# Reshaping a minibinder for a halobacterial SRPBCC protein

The target is an SRPBCC family protein from Halobacteria. Its binding site spans helices and neighbouring loops, mixing hydrophobic side chains with glutamates and arginines.

Target sequence: MADDIAGPVGPVDYPVLRQIRDLLLEEEPLVESTAFDDPVNPTELIVEFSSESDSPGRMEITWWKRGAYRYHYTESGGVDFRFDNHPKDGAPNAHFHPPPNAGPAEPSFLAGVTQPQIVTRAVITRWRRALIEGQGLESLNSDTDQ

Starting binder, 65 residues: MRKRELLLFYKRFNREKRKFLRRKKKRGLSPKEFIKLFYKFFSELRKAGFTNDEFFNFQFELEKQ

Computed backbone of the complex, before any changes:
């Protein structure tokens, strides 16, 4: 039926999560550390970021075999946003939940992007930009092809 | 001409980031030092007549290939 419980996402894609971990450690200067949530049956990659403050940011990343993903960023100082891709009734496949409280879904600027490396670099670039621009949180999901 | 200049900025950004990452492994990282490099880079980009959005979009499209 259309309600398949395993759904269109499939199981967690651990090799892709390892690839994302390695990419972040190799390319993003502000990554402090990474870990998986469970060393035996991992479901999330946990990324801790360096901070000038006592409220460092953290990103939880999951990727599934059929291309669904979730990038969830939080700070104890009140920033909470998410980039998702997976099926929902009537919702876009790729969507963004804006800060400060991972609000209602919006269409994601990542719509149509399927490669884990590209999605990861794009999310991280938007996050890094938000650290230093006065309107950075408002630009996390901006579609500025123009 | 404009895309060629953006490509040169893109290559420069990646080169500086890699250099910073090597120093981080040797001495530890101050996030302040990397943020200063990021600010300096985008200041120079704007002086050359590009917006941050133009660079970001160029980077995104290039890396998708």
């Amino acid at each position: 039926m259309a309600d398949d419980i395993a759904g269109p996402v499939g199981p967690v894609d651990y090799p892709v999560l390892r690839q994302i971990r390695d990419l972040l450690l190799e390319e993003e200067p502000l990554v402090e550390s990474t870990a998986f949530d469970d060393p035996v049956n991992p479901t999330e990659l946990i990324v801790e970021f360096s901070s000038e403050s006592d409220s460092p940011g953290r990103m939880e990343i999951t990727w599934w075999k059929r291309g669904a993903y979730r990038y969830h960023y939080t700070e104890s100082g009140g920033v909470d946003f998410r980039f998702d891709n997976h099926p929902k009734d009537g919702a876009p496949n790729a969507h963004f939940h804006p800060p400060p409280n991972a609000g209602p879904a919006e269409p994601s600027f990542l719509a149509g992007v399927t490669q884990p490396q590209i999605v990861t670099r794009a999310v991280i670039t938007r996050w890094r930009r938000a650290l230093i621009e006065g309107q950075g949180l408002e630009s996390l999901n901006s579609d500025t092809d123009q | 001409m404009r895309k060629r200049e953006l490509l040169l900025f893109y290559k420069r950004f990646n080169r500086e980031k890699r250099k910073f990452l090597r120093r981080k492994k040797k001495r530890g990282l101050s996030p302040k030092e990397f943020i200063k490099l990021f600010y300096k880079f985008f200041s120079e980009l704007r002086k050359a007549g590009f917006t941050n959005d133009e660079f970001f979009n160029f980077q995104f499209e290039l890396e998708k290939q």

All structures and binding effects described here are computed predictions rather than measurements. Each mutant is made from the incumbent, the best design so far, and every replacement is in the binder.

## N52S and N57D

What do N52S and N57D do in helix 3? Together they are predicted to impair binding, and neither is kept. S52 preserves the hydrogen bond to target E133, and D57 still rests against target T144, so the contacts leave the loss unexplained.

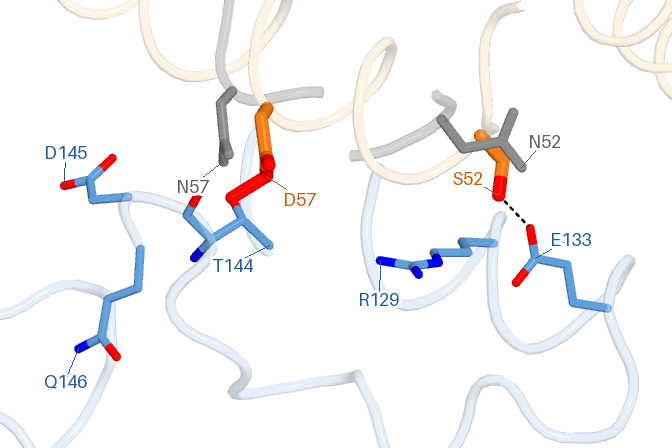
N52S and N57D near target R129, E133, T144 and D145, with old side chains gray, new ones orange and target residues blue. Each close-up shows one of several predicted models, with close polar atoms joined by dashes; some don't hold up in repeat predictions, and the text doesn't count them.

## K32R and F34T

How does helix 2 take K32R and F34T? The pair is predicted to impair binding greatly and is dropped. Originally, K32's backbone hydrogen-bonds to target E52, and F34 lies against target P29, L30 and R128. The mutant cannot be placed reliably. Losing the aromatic ring is a plausible cause, though the replacements are not tested separately.

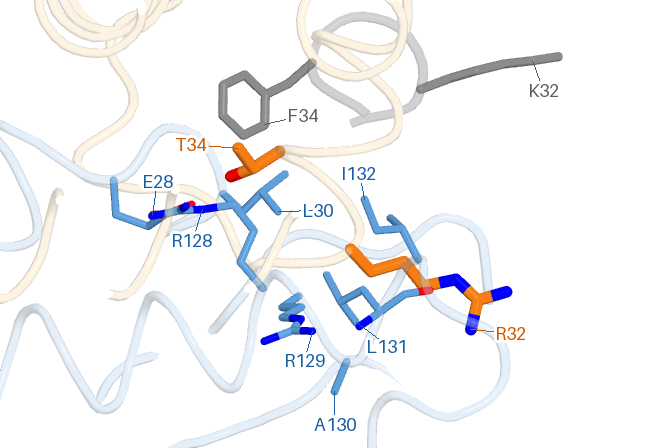
K32R and F34T overlaid on the incumbent's pose, near target L30, R128 and I132.

## N57L and Q59T

What about N57L with Q59T in helix 3? A large impairment of binding is predicted, so the starting design stays. Its N57 contacts target T144, while Q59 only grazes target T125. These modest contacts do not explain why the mutant lacks a dependable pose.

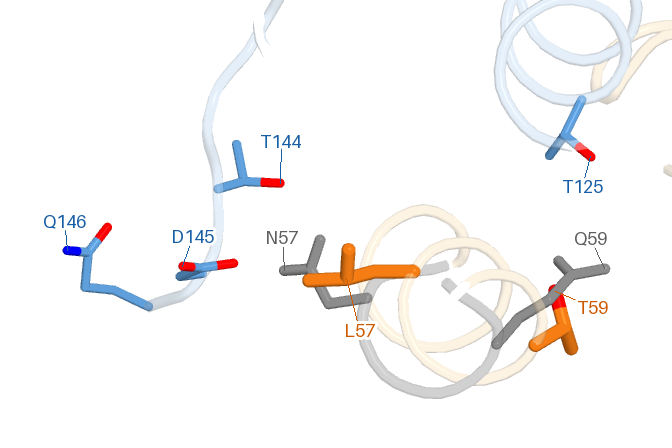
N57L and Q59T overlaid on the incumbent's pose, near target T125 and T144.

## K17I and F20L

How do K17I and F20L fare in helix 1? They are predicted to impair binding severely and are discarded. K17 hydrogen-bonds to the backbone of target E27, and both K17 and F20 touch target P29. Isoleucine removes a positive charge near target R128 but cannot make that bond, and leucine gives up a flat ring. With the mutant's placement uncertain, either loss could matter.

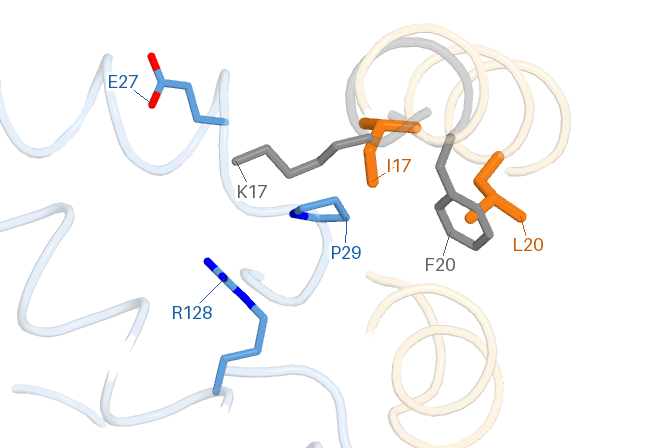
K17I and F20L near target E27, P29 and R128.

## L21A

What happens when L21A shortens a helix 1 side chain? It is predicted to impair binding sharply, so leucine stays. L21 leans on target E27 and P29, whereas the mutant has no trustworthy pose. This version of the interface may depend on leucine's nonpolar surface.

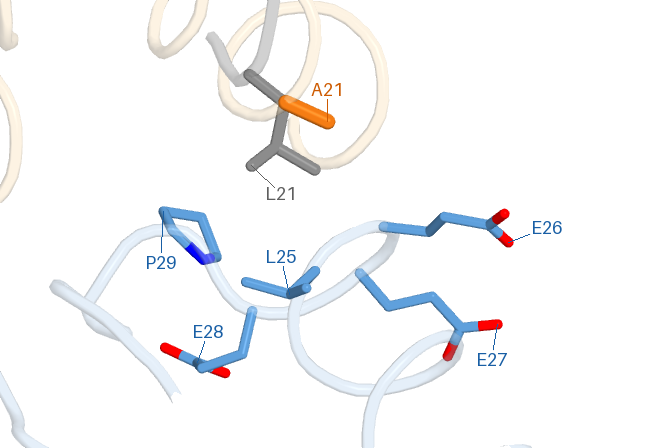
L21A overlaid on the incumbent's pose, beside target L25 through P29.

## P31L and N52R

What follows from P31L in helix 2 with N52R in helix 3? Predicted binding is greatly impaired, and both are rejected. In the incumbent, P31 touches target S50 and N52 hydrogen-bonds to target E133. Arginine could in principle pair with that glutamate, but no reliable arrangement emerges, and neither replacement can be singled out.

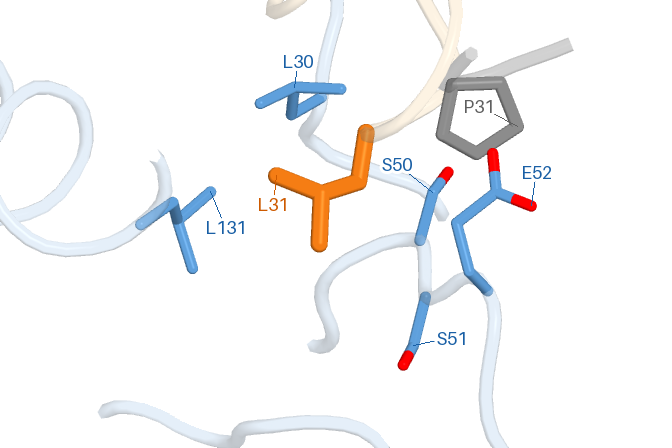
P31L overlaid on the incumbent's pose, near target L30, S50 and L131.

## F60Y and E63R

How does helix 3 respond to F60Y and E63R? The combination is predicted to impair binding heavily and is set aside. F60 nestles against target F109, L110 and A122, while E63 skims target I118 and R121. The new geometry is unresolved, but a hydroxyl among hydrophobic groups or a positive charge near target R121 could be costly.

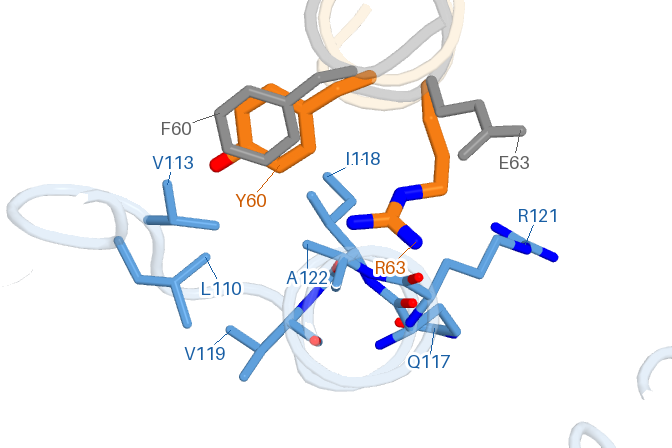
F60Y and E63R overlaid on the incumbent's pose, near target L110, I118, R121 and A122.

## L21I and N57K

What comes of L21I in helix 1 and N57K in helix 3? They are predicted to impair binding, leaving the incumbent unchanged. L21 meets target E27 and P29, and N57 meets target T144. The mutant's position is too uncertain to show whether isoleucine's different branching or lysine's length and charge disturbs these contacts.

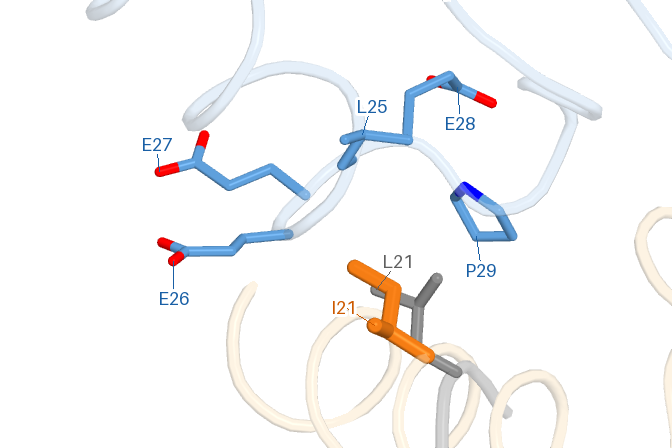
L21I beside target L25 through P29.

## P31M and F38Y

What do P31M and F38Y do in helix 2? They are predicted to improve binding greatly, and this mutant becomes the incumbent. Where proline touches only target S50, the longer, flexible methionine also reaches target L30, S51, E52 and L131. Y38 keeps the ring contacts with target R128 and I132 and adds a hydrogen bond to target E133. Elsewhere, binder K24 gains a salt bridge with target E32, while binder K17 loses its bond to target E27. Both broader packing and new polar pairing may contribute.

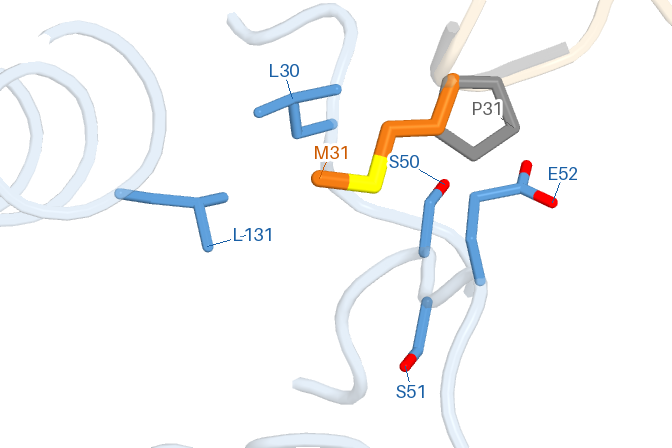
P31M among target L30, S50, S51, E52 and L131.

## Y38F

What if Y38F restores phenylalanine while M31 remains? The reversal is predicted to impair binding strongly, so tyrosine is retained. It removes only the hydroxyl that bonds to target E133, yet the binder can no longer be positioned with confidence. That bond probably matters a good deal in this design.

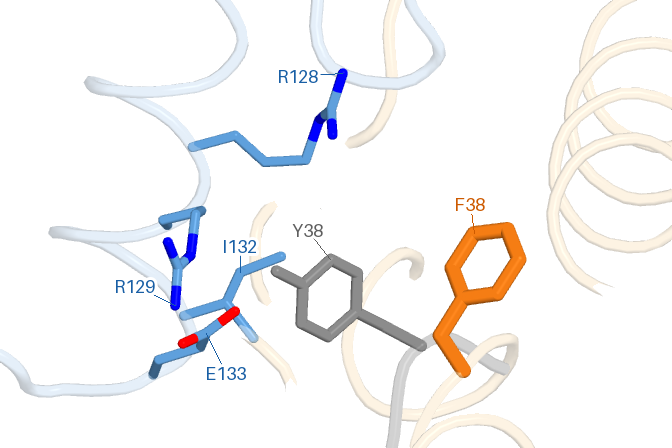
Y38F overlaid on the incumbent's pose, near target R128, I132 and E133.

## E63W

How does E63W fare in helix 3? It is predicted to improve binding and joins the incumbent. Glutamate hardly reaches target I118 and R121, whereas tryptophan settles against both and against target A122. Its broad ring likely covers enough nonpolar surface to outweigh a lost hydrogen bond between binder Q59 and target T125.

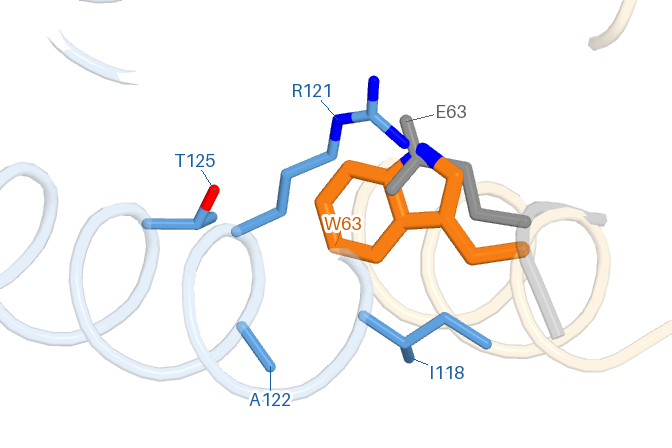
E63W near target I118, R121, A122 and T125.

## L21A and K25R

What does L21A do alongside K25R in helix 1? Predicted binding is about the same, and neither is adopted. A21 merely brushes the target stretch that leucine rests on. However, R25 hydrogen-bonds to the backbone of target L25, and binder R18 gains salt bridges with target E26 and E27, while binder K24 loses its bond to target P29. The new contacts, or the replacements already adopted, may explain why alanine is now tolerated.

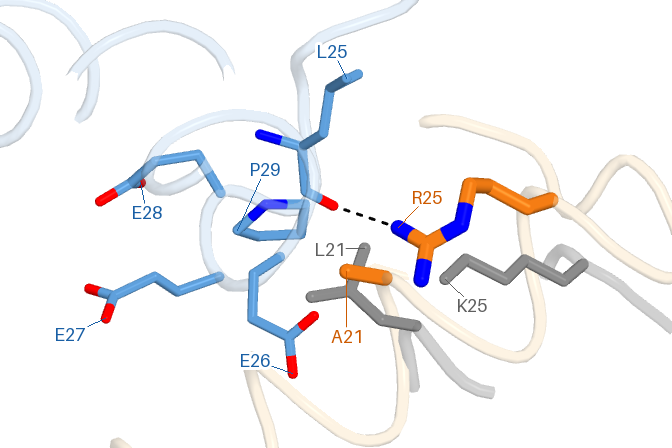
L21A and K25R beside target L25 through P29.

## K25R

And K25R alone? It is predicted to leave binding essentially unchanged, so lysine stays. K25 has no persistent partner, and arginine again reaches the backbone of target L25. That hydrogen bond may only repay the cost of displacing water and ordering a flexible side chain.

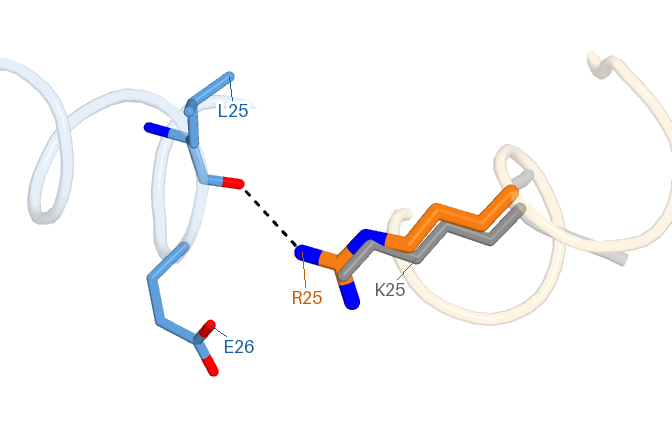
K25R beside target L25 and E26.

## N57D

What does N57D do by itself in helix 3? Little change in binding is predicted, and the incumbent stands. Aspartate keeps the contact with target T144, and its charge seems tolerated near target D145. This points toward N52S as the source of the earlier pair's loss, although the surrounding design now differs.

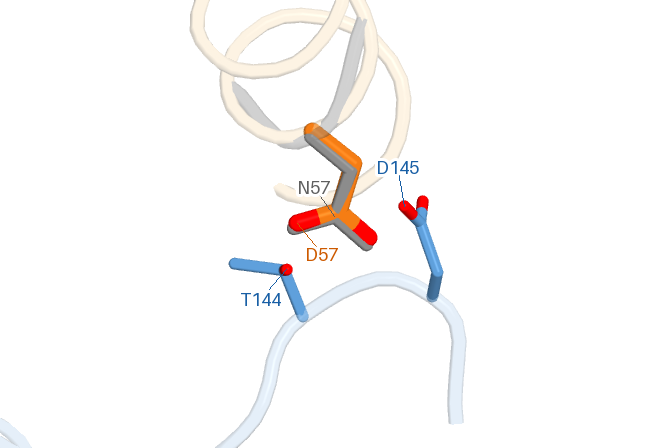
N57D beside target T144 and D145.

## F34Y

What does a hydroxyl from F34Y do in helix 2? It is predicted to impair binding and is not kept. Either ring contacts target P29, L30, R128 and I132, but tyrosine gains no hydrogen bond to the target, and binder K24 loses its salt bridge with target E32. This largely nonpolar patch appears to suit phenylalanine better.

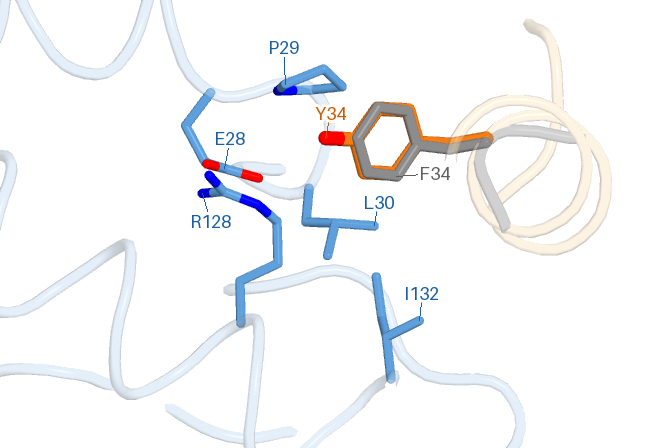
F34Y among target P29, L30, R128 and I132.

## S30V

How does the loop before helix 2 take S30V? The replacement is predicted to impair binding severely, so serine remains. S30 lightly touches target E52, and valine has no lasting target contact. Elsewhere, binder Y38 gains a hydrogen bond to target R128, but binder K24 loses its bridge to target E32 and binder F34 parts from target I132. Serine often caps the start of a helix, so the damage may be indirect.

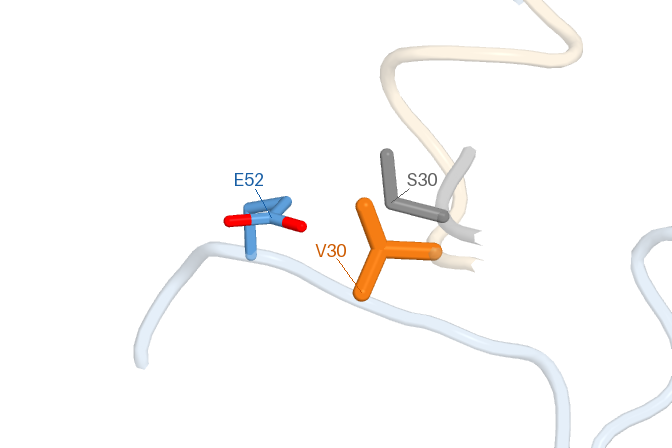
S30V near target E52.

## L21E and Y39N

What results from L21E in helix 1 with Y39N in helix 2? They are predicted to impair binding and are left out. E21 makes only glancing contact with an acidic stretch of the target. N39 scarcely reaches target I132, giving up tyrosine's packing and its hydrogen bond to that backbone. Either change could account for the loss.

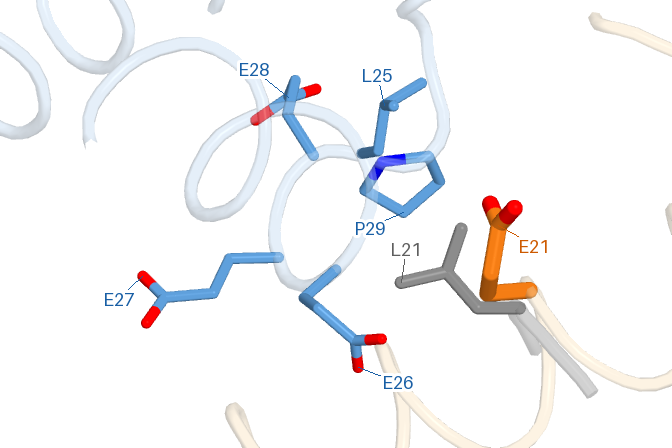
L21E beside target L25 through P29.

## The resulting design

The best design carries P31M, F38Y and E63W. It is predicted to bind far better than the start, with a confidently modelled interface.

Final sequence: MRKRELLLFYKRFNREKRKFLRRKKKRGLSMKEFIKLYYKFFSELRKAGFTNDEFFNFQFELWKQ

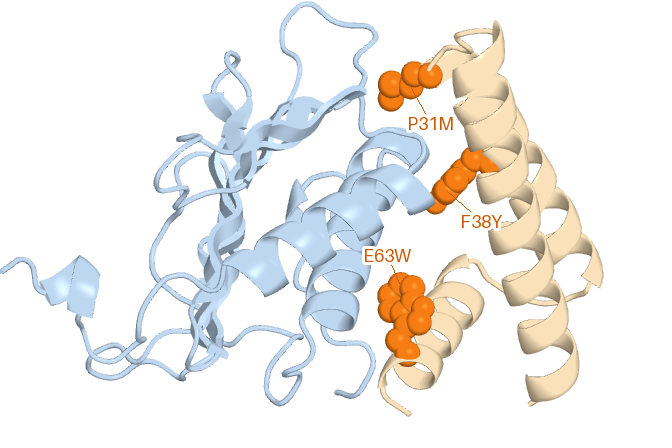
The final complex, with the target pale blue, the binder pale orange and the side chains from P31M, F38Y and E63W as orange spheres.

What does this target want from a binder? In helix 2, the predictions favor a long, nonpolar M31 reaching target L30 and L131, an unsubstituted F34 ring against target P29 and I132, and a Y38 hydroxyl for target E133. In helix 3, they favor a broad aromatic W63 over target I118, R121 and A122. They also support keeping S30 in the loop and L21 against target P29, though the need for leucine depends on context. K17, F20, Y39, N52 and F60 look worth preserving, on the weaker evidence of paired replacements.

The predictions argue against tyrosine at binder position 34, phenylalanine at 38 and valine at 30, and show no gain from arginine at 25 or aspartate at 57. Overall, they favor covering the target's nonpolar patches and adding a hydroxyl only where it has a partner.